Antibody Fv design against a Methylophaga transcriptional regulator

The target was a transcriptional regulator, or possibly one domain of it, from an unclassified Methylophaga. The site was a largely helical surface that mixed hydrophobic patches with charged and polar side chains. The binder was an antibody Fv. All structures and binding outcomes described here were computed, and none came from an experiment.

Target sequence: MKPVNPIDKAIKLAGSQTELARLSDISQAAIWKMAKGHSRCSAESAVKIEKALNGAITRHELRPDLFDAVTAA

Starting Fv: VH: EVQLQQSGPELVKPGASVKMSCKASGYIDPEAQMHWVKQKPGQGLEWIGYINPLVNITKYNEKFKGKATLTSDKSSSTAYMELSSLASEDSAVYYCARTDVDFQIAYWGQGTLVTVSA VL: NIMMTQSPSSLAVSAGEKVTMSCKSSQSLYDNYTDKYSLAWYQQKPGQSPKLLIYWASTRASGVPDRFTGSGSGTDFTLTISSVQAEDLAVYYCHQNYDGNTFGGGTKLEIK

This is the structural model for those sequences.
Amino acid sequence: MKPVNPIDKAIKLAGSQTELARLSDISQAAIWKMAKGHSRCSAESAVKIEKALNGAITRHELRPDLFDAVTAA
Amino acid sequence: EVQLQQSGPELVKPGASVKMSCKASGYIDPEAQMHWVKQKPGQGLEWIGYINPLVNITKYNEKFKGKATLTSDKSSSTAYMELSSLASEDSAVYYCARTDVDFQIAYWGQGTLVTVSA
Amino acid sequence: NIMMTQSPSSLAVSAGEKVTMSCKSSQSLYDNYTDKYSLAWYQQKPGQSPKLLIYWASTRASGVPDRFTGSGSGTDFTLTISSVQAEDLAVYYCHQNYDGNTFGGGTKLEIK
């Protein structure tokens, strides 16, 4: 199965949805809703997830409509 | 098939530190966590913590914060645990164990015996 | 912190008998992302490393004989060995990885 939803990638990197919630300080319920496509990842949540995973998934990957890719200028 | 080979037994004095290793070979899931587990003689299993080298995240059982330090070397597929300020209650077998694709702790090393003796 | 309580602490049975042992968690282990219970059982034979037997409460790990059955839901879980064999002499640990990681205290199985 290829990762289509970046939240599924984030959950896998964390090891579980509960661990992602703990690492990012986002509720487990909010993580679940984002993973199932029932809600959109907010700008704040995108930043929290990126920080929690030390950049292994970026805010640009989570919300490309809100954040530019961070590359050398 | 993943295999985990741990470093040999350690006989150490109270107050010293020890650093043990756990080398993974065979198929290595890059997202896998390496866990560490303590077992005192004749007693049960106690979870110490894990390291995920891909994302450079460590988590510790609160009981072991300040006692155990988990590191890794991705180029050699080796994880390390350092135990500091050793005391008699630290005498135990220490296992490394690695998660599978379903994040179950499925692959276990043979254990490293640490004996703290004056 | 999720606490894990196993019972009994030890038991002895004759070969061929059926054995059940209990594991209780201080909160539900249901993970609505995987739709599984985050509960595993491990076997540790004398002098050996632990070996994963059952995960997701009822899924046998590869190579585990059919006589080992995991069951339960919510906070109450059971490991059943339908016809105990001499090589089943071990301590059995339950483990949760729903939130953090916790092993139960173990159930020691002896074969008469």

Binder residues carry H: for the heavy chain or L: for the light chain, and target residues have no prefix. Numbering is sequential along each chain and follows no antibody scheme. In the starting model, the heavy chain faced Lys12, Leu13, Glu19, Leu23 and Leu53, while the light chain faced Asp8, Ile11, Gln17, Trp32 and their neighbours. Each design was built on and compared with the baseline, the best design up to that point. Substitutions were carried forward only where stated.

The first design changed H:Ile57 to Val in CDR-H2, where the isoleucine rested against Leu23 and Leu53. Predicted affinity decreased sharply. The Fv could no longer be placed reliably on the target, so no new contacts could be read. Valine is one carbon smaller, and in the starting context it may have been too short to support this hydrophobic contact.

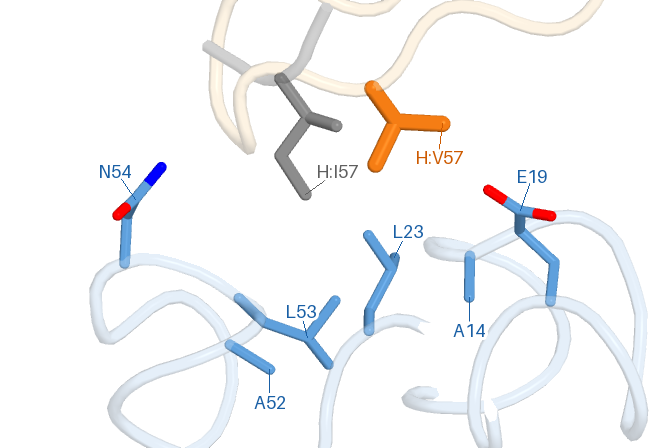
H:Ile57 to Val near Leu23 and Leu53, with the old side chain in gray, the new one in orange and target residues in blue. Throughout, dashed lines are the polar contacts of just the one model drawn; the text counts only contacts that most of the models share.

The next design combined H:Tyr50 to Met with L:Tyr33 to Trp. H:Tyr50, in CDR-H2, hydrogen-bonded to Glu19, while L:Tyr33, in CDR-L1, hydrogen-bonded to Asp8 and lay against Ile11, Gln17 and Ala35. The pair was predicted to be very harmful, and the binding geometry became uncertain. Each substitution removed a hydroxyl group, and tryptophan added bulk, but their effects could not be separated.

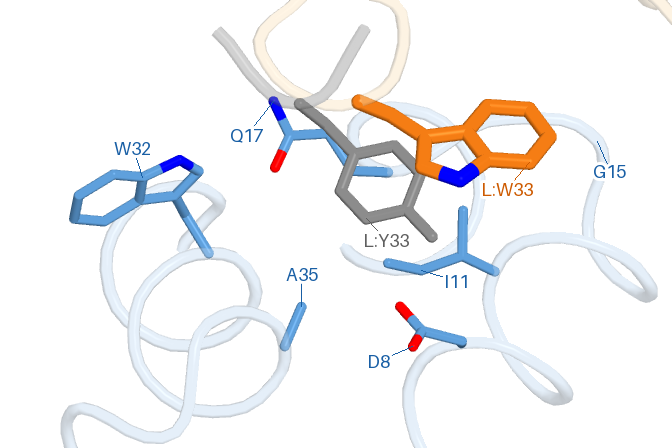
L:Tyr33 to Trp, laid onto the earlier design's pose, among Asp8, Ile11, Gln17 and Ala35.

L:Tyr33 to Asn put a small amide in place of the ring that spanned Ile11, Gln17 and Ala35 and reached Asp8. This substitution was expected to hurt badly, and it yielded no trustworthy model of the complex. Asparagine can form hydrogen bonds, but it probably lacked the reach and broad surface that this position needed.

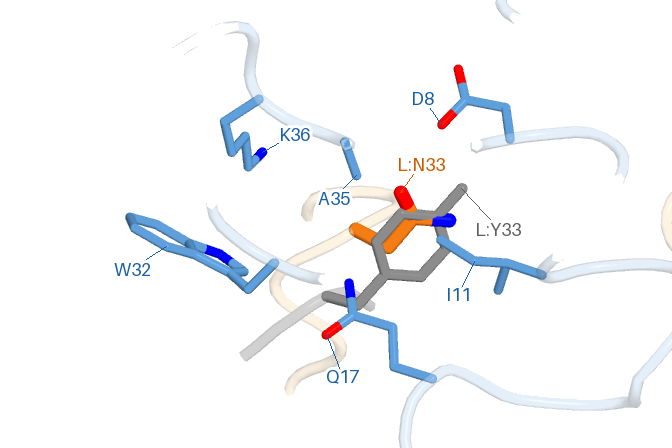
L:Tyr33 to Asn with Asp8, Ile11, Gln17 and Ala35.

In CDR-H1, H:Glu31 to Leu replaced a residue that touched Lys12 and Leu13 and formed a salt bridge with Lys12. Predicted affinity increased, and this design became the baseline. The leucine gave up the salt bridge but stayed in contact with both residues. A nonpolar side chain likely suited Leu13 and the hydrocarbon stem of Lys12 better, since an exposed salt bridge often yields little once the cost of shedding water is paid.

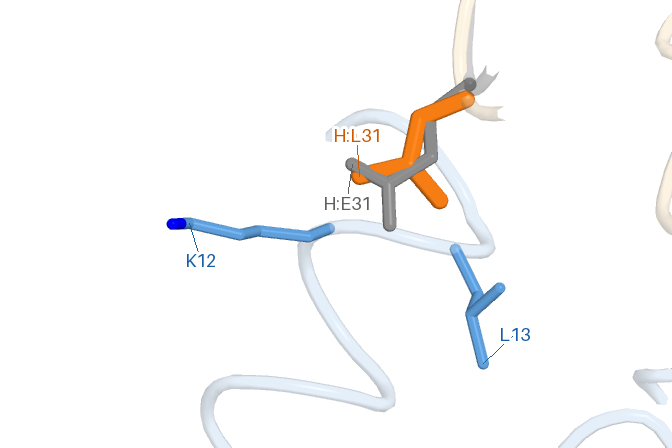
H:Glu31 to Leu beside Lys12 and Leu13.

H:Val55 to Ala trimmed a CDR-H2 side chain that contacted Leu13 and Ala56, at a position whose backbone hydrogen-bonded to Asn54. The modelled interface improved, and the alanine was carried forward. Only the backbone bond remained at this position, but H:Asn52 and H:Leu54 now met Leu13, and H:Leu31 reached Lys9. The light chain lost the bond from L:Asp31 to Gln17 and the contact of L:Asp99 with Thr18. The smaller residue may have let the heavy-chain loops settle closer around Leu13.

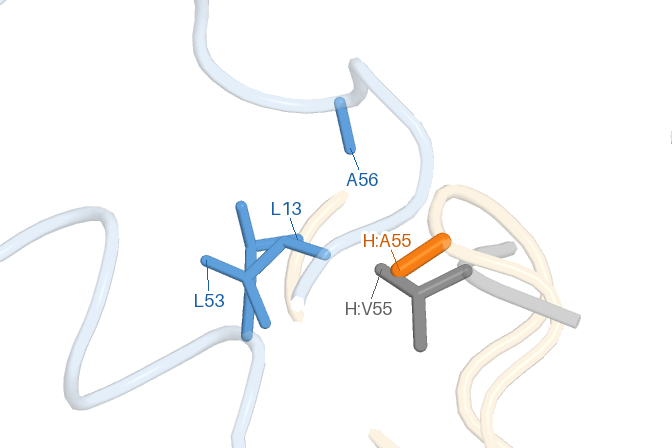
H:Val55 to Ala near Leu13, Leu53 and Ala56.

H:Ile57 to Val was then paired with H:Phe103 to Met in CDR-H3. The isoleucine still touched Leu23 and Leu53, and the phenylalanine lay against Lys12. Together the substitutions were predicted to stabilize the complex, and both entered the baseline. H:Val57 kept only Leu53, while H:Met103 covered Lys12 and Gly15. H:Ala55 now contacted Leu13 and Leu53, and H:Gln33 hydrogen-bonded to the Lys12 backbone. Flexible methionine may have followed the surface better than a rigid ring, but neither substitution could be credited alone. The contrast with the first design suggested that the effect of valine depended on the other changes around it.

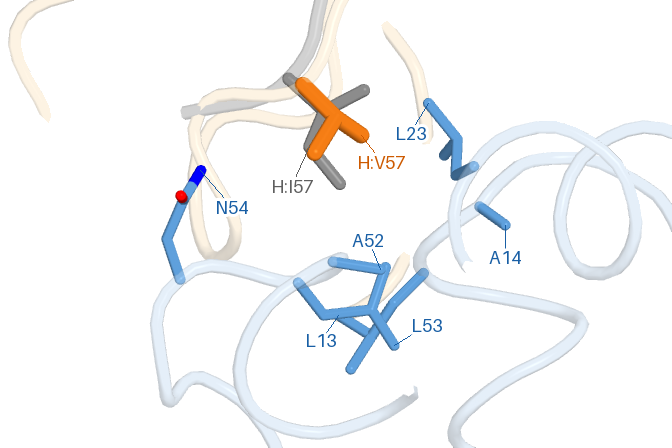
H:Ile57 to Val with Leu13, Leu23 and Leu53.

L:Gly100 to Ser altered a CDR-L3 position that had no consistent contact with the target. Predicted affinity was essentially unchanged. The serine also stayed clear of the target, and the loop apparently had room for a small side chain.

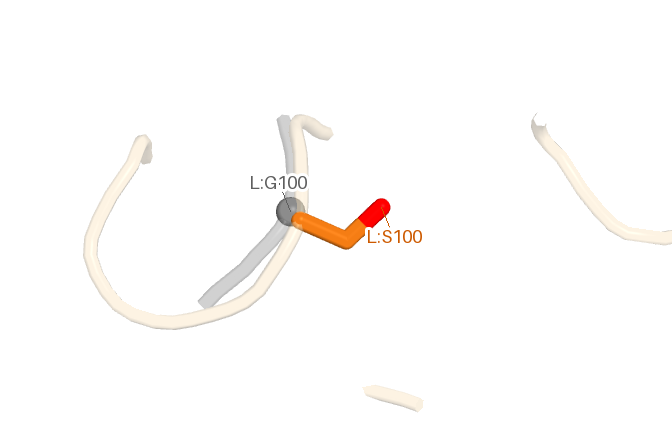
L:Gly100 to Ser, with no target residue close enough to be drawn.

L:Tyr33 to Glu replaced the tyrosine that bonded to Asp8, nestled among Ile11, Gln17 and Ala35, and by now made a backbone hydrogen bond to Lys36. The modelled interface deteriorated. Glutamate contacted only Gln17, bonding to its backbone. Elsewhere, H:Val57 reached Leu23, but H:Asp29 lost a salt bridge with Lys12 and L:Asn32 lost a hydrogen bond to Gln17. As with asparagine, the missing ring was a likely cause, and a negative charge near Asp8 may have added to the cost.

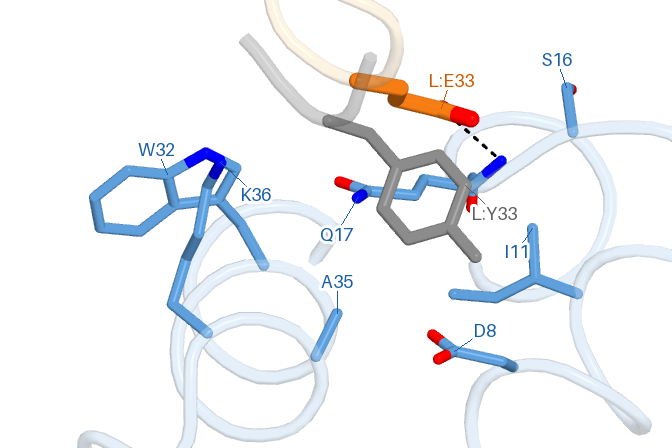
L:Tyr33 to Glu with Asp8, Ile11, Gln17, Ala35 and Lys36.

Next came L:Asn32 to Asp in CDR-L1. The asparagine hydrogen-bonded to Gln17 and leaned on Trp32, to which its backbone also bonded. The substitution was predicted to be harmless, though it brought no gain. Aspartate reproduced all of these contacts, which suggested that shape and a hydrogen-bond acceptor mattered more here than charge.

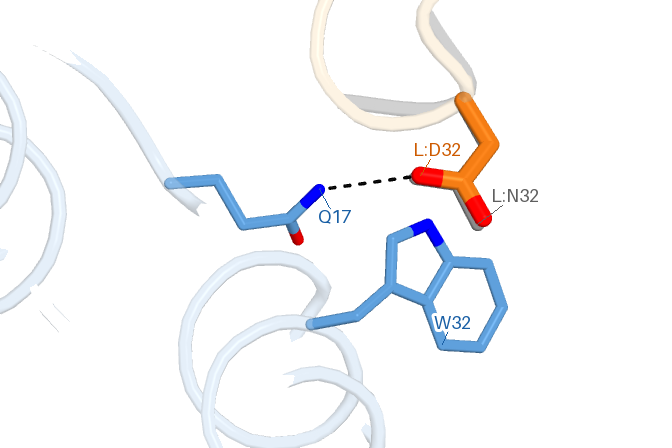
L:Asn32 to Asp beside Gln17 and Trp32.

Another design joined H:Gln33 to Leu with L:Asp99 to Asn. The CDR-H1 glutamine bonded to the Lys12 backbone, and the CDR-L3 aspartate only grazed Thr18. The pair was expected neither to help nor to hurt. H:Leu33 exchanged the hydrogen bond for a contact with Gly15, possibly an even trade, while L:Asn99 remained at the edge of Thr18.

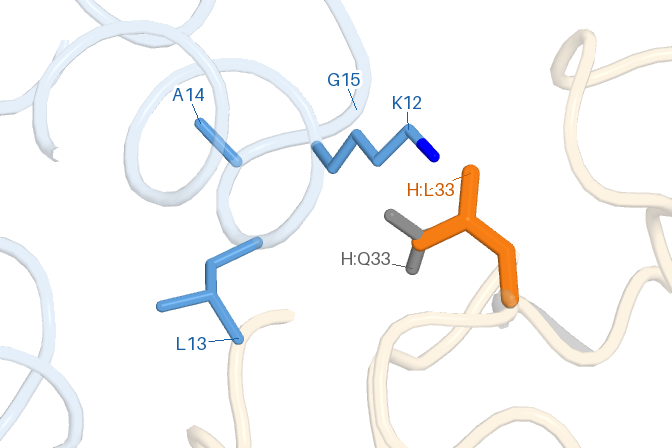
H:Gln33 to Leu near Lys12 and Gly15.

L:Asp35 to Tyr changed the CDR-L1 residue that formed a salt bridge with Lys36. It was predicted to destabilize the complex severely. The tyrosine lay along Lys36 and hydrogen-bonded to it, and H:Val57 reached Leu23, but the links from H:Asp29 to Lys12 and from L:Asn32 to Gln17 disappeared. Losing the charge pair, or accommodating a bulky ring, may have shifted the whole Fv.

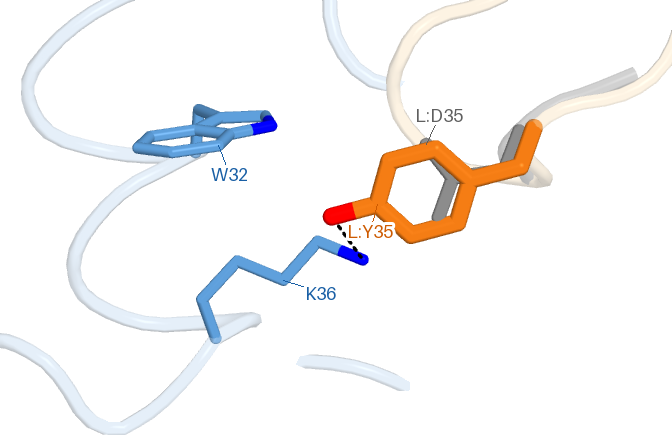
L:Asp35 to Tyr beside Trp32 and Lys36.

In CDR-L3, L:Tyr98 to Leu replaced a residue that by this stage only brushed Thr18 and Gln28. The modelled interface held steady. Leucine kept a faint contact with Thr18, so the aromatic ring had probably been contributing little.

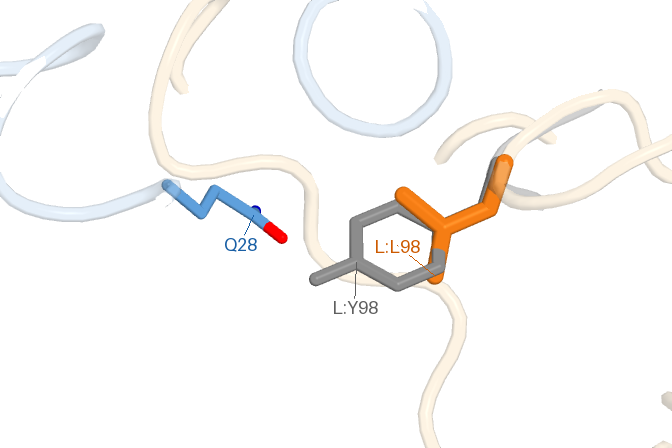
L:Tyr98 to Leu near Gln28.

L:Asp35 to Glu was then tried together with L:Tyr98 to Leu, altering both the salt-bridge partner of Lys36 and the residue bordering Thr18 and Gln28. Predicted affinity stayed about level. L:Glu35 preserved the salt bridge, and L:Leu98 skimmed Ser16 and Thr18. Because the leucine had been neutral alone, L:35 appeared to accept either acidic residue, in contrast to tyrosine.

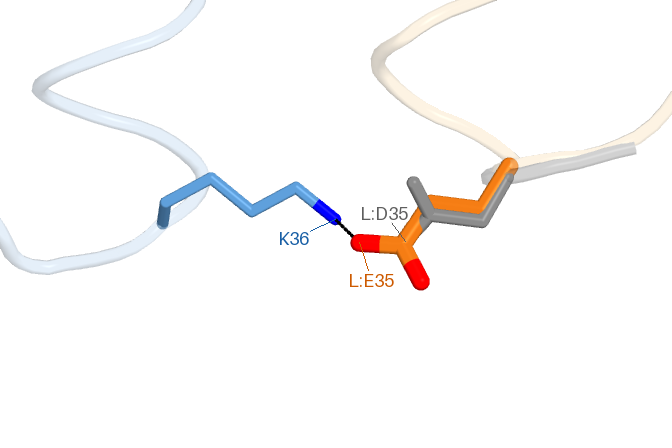
L:Asp35 to Glu beside Lys36.

H:Val57 to Leu lengthened the side chain that sat against Leu53. This substitution was expected to hurt. The leucine contacted Leu23 instead, H:Ala55 came away from Leu13 and Leu53, and H:Gln33 lost its bond to the Lys12 backbone. Hydrogen bonds formed from H:Asn52 to the Leu13 backbone, L:Asp31 to Gln17 and L:Tyr98 to Gln28, but evidently did not compensate. In this baseline, the longer residue may have pushed CDR-H2 out of its close fit.

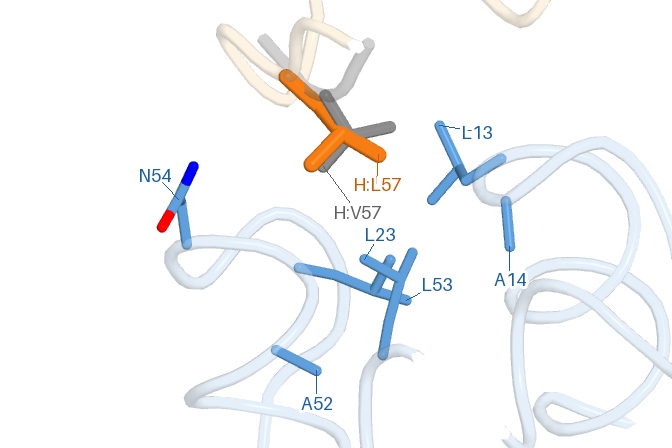
H:Val57 to Leu with Leu13, Leu23 and Leu53.

H:Lys59 to Arg was combined with L:Asp31 to Gly. The CDR-H2 lysine lay against Glu19 and formed a salt bridge with it, close to the like charge of Arg22, while the CDR-L1 aspartate made only marginal contact with Gln17. Predicted affinity decreased steeply. H:Arg59 kept the salt bridge, but L:Gly31 had no lasting contact. L:Tyr33 gained Gln28 and Trp32, while L:Asn32 lost its bond to Gln17, H:Gln33 its bond to Lys12, and H:Met103 its contact with Gly15. Glycine may have loosened CDR-L1, although a contribution from arginine could not be excluded.

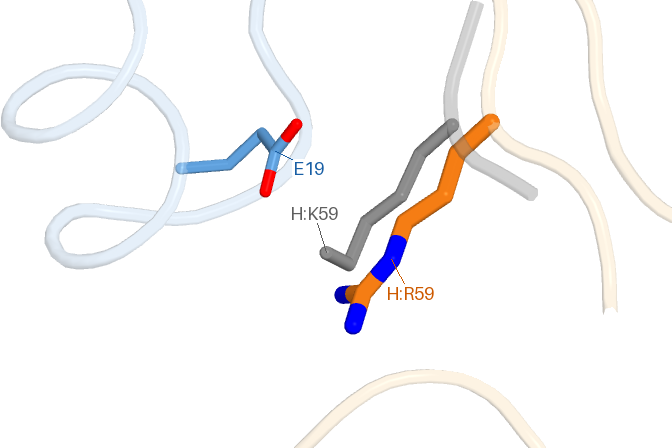
H:Lys59 to Arg beside Glu19.

L:Asp31 to Gln changed only that aspartate at the fringe of Gln17. The modelled interface deteriorated greatly. Glutamine found no stable partner on the target, L:Asn32 lost its hydrogen bonds to Gln17 and Trp32, and H:Asp29 lost its salt bridge. The aspartate's slight contact did not explain so large an effect. It may have helped to shape CDR-L1, which would also fit the glycine result.

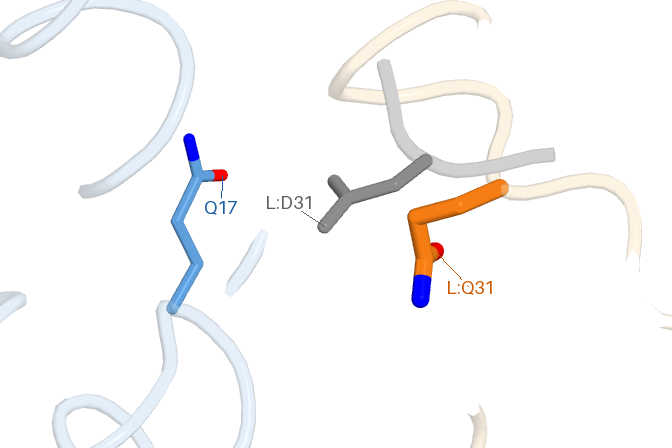
L:Asp31 to Gln near Gln17.

H:Asn56 to Thr altered a CDR-H2 residue that just reached Asn54. The substitution was predicted to be neutral. Threonine touched Asn54 equally lightly, as might be expected for a small polar residue at the rim of the interface.

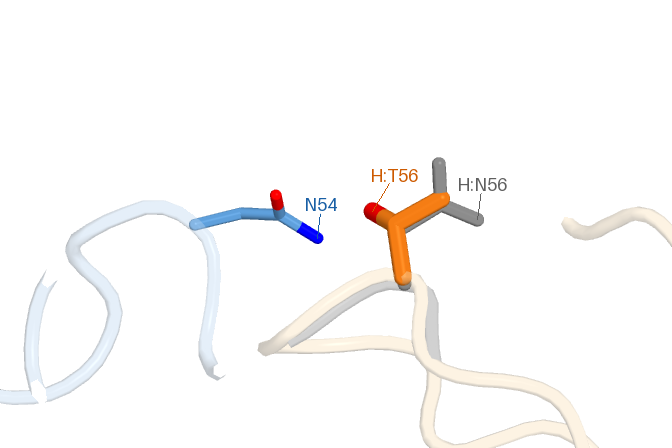
H:Asn56 to Thr near Asn54.

H:Asp29 to Tyr was tested with H:Lys59 to His. The CDR-H1 aspartate formed a salt bridge with Lys12, and the lysine formed one with Glu19, near Arg22. The combination was predicted to be very harmful, and no dependable binding arrangement emerged. Tyrosine is uncharged and histidine mostly so, making the loss of both charge pairs a plausible cause, though the share of each was unknown.

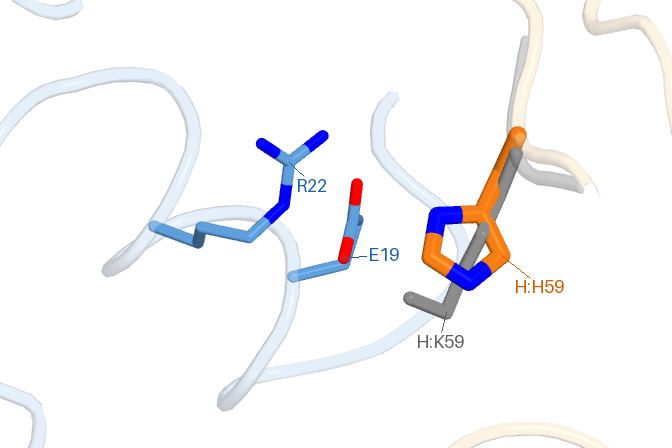
H:Lys59 to His, laid onto the earlier design's pose, near Glu19 and Arg22.

The best design overall was the baseline carrying H:Glu31 to Leu, H:Val55 to Ala, H:Ile57 to Val and H:Phe103 to Met, with the light chain unchanged. Its predicted affinity was far higher than that of the starting Fv, and its interface was modelled with confidence.

Final Fv: VH: EVQLQQSGPELVKPGASVKMSCKASGYIDPLAQMHWVKQKPGQGLEWIGYINPLANVTKYNEKFKGKATLTSDKSSSTAYMELSSLASEDSAVYYCARTDVDMQIAYWGQGTLVTVSA VL: NIMMTQSPSSLAVSAGEKVTMSCKSSQSLYDNYTDKYSLAWYQQKPGQSPKLLIYWASTRASGVPDRFTGSGSGTDFTLTISSVQAEDLAVYYCHQNYDGNTFGGGTKLEIK

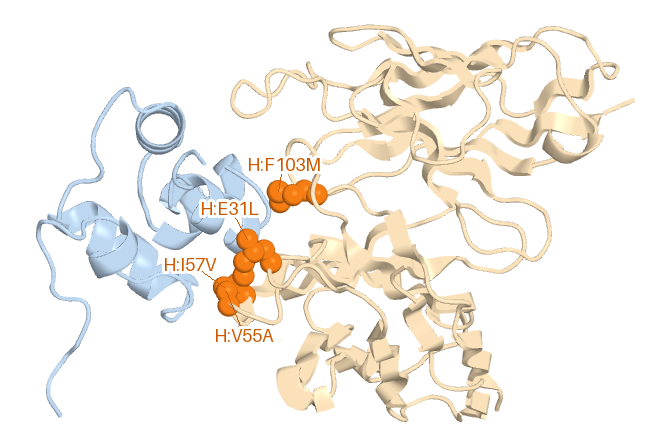
The whole final complex, with the target in pale blue, the binder in pale orange and side chains that differ from the start as orange spheres.

On the heavy chain, the predictions favored a close, mostly nonpolar fit around Lys12, Leu13 and Leu53. That meant leucine at H:31, a small residue at H:55 and, in that setting, valine at H:57 together with methionine at H:103. The favored design also kept H:Tyr50 against Gly15 and bonded to the Ala14 backbone, and it paired H:Asp29 with Lys12 and H:Lys59 with Glu19, although none of these positions was tested alone.

On the light chain, the predictions favored a largely intact CDR-L1, with aspartate at L:31, asparagine or aspartate at L:32 for Gln17 and Trp32, tyrosine at L:33 for Asp8, Ile11 and Ala35, and an acidic residue at L:35 for Lys36. The substitutions tried at H:33, H:56 and L:98 to L:100 were tolerated without predicted gain. The changes to avoid, on this computed evidence, were replacing L:Tyr33 or L:Asp31, putting tyrosine at L:35 or leucine at H:57, shortening H:Ile57 in the otherwise unchanged starting Fv, and removing the charges at H:29 and H:59 together.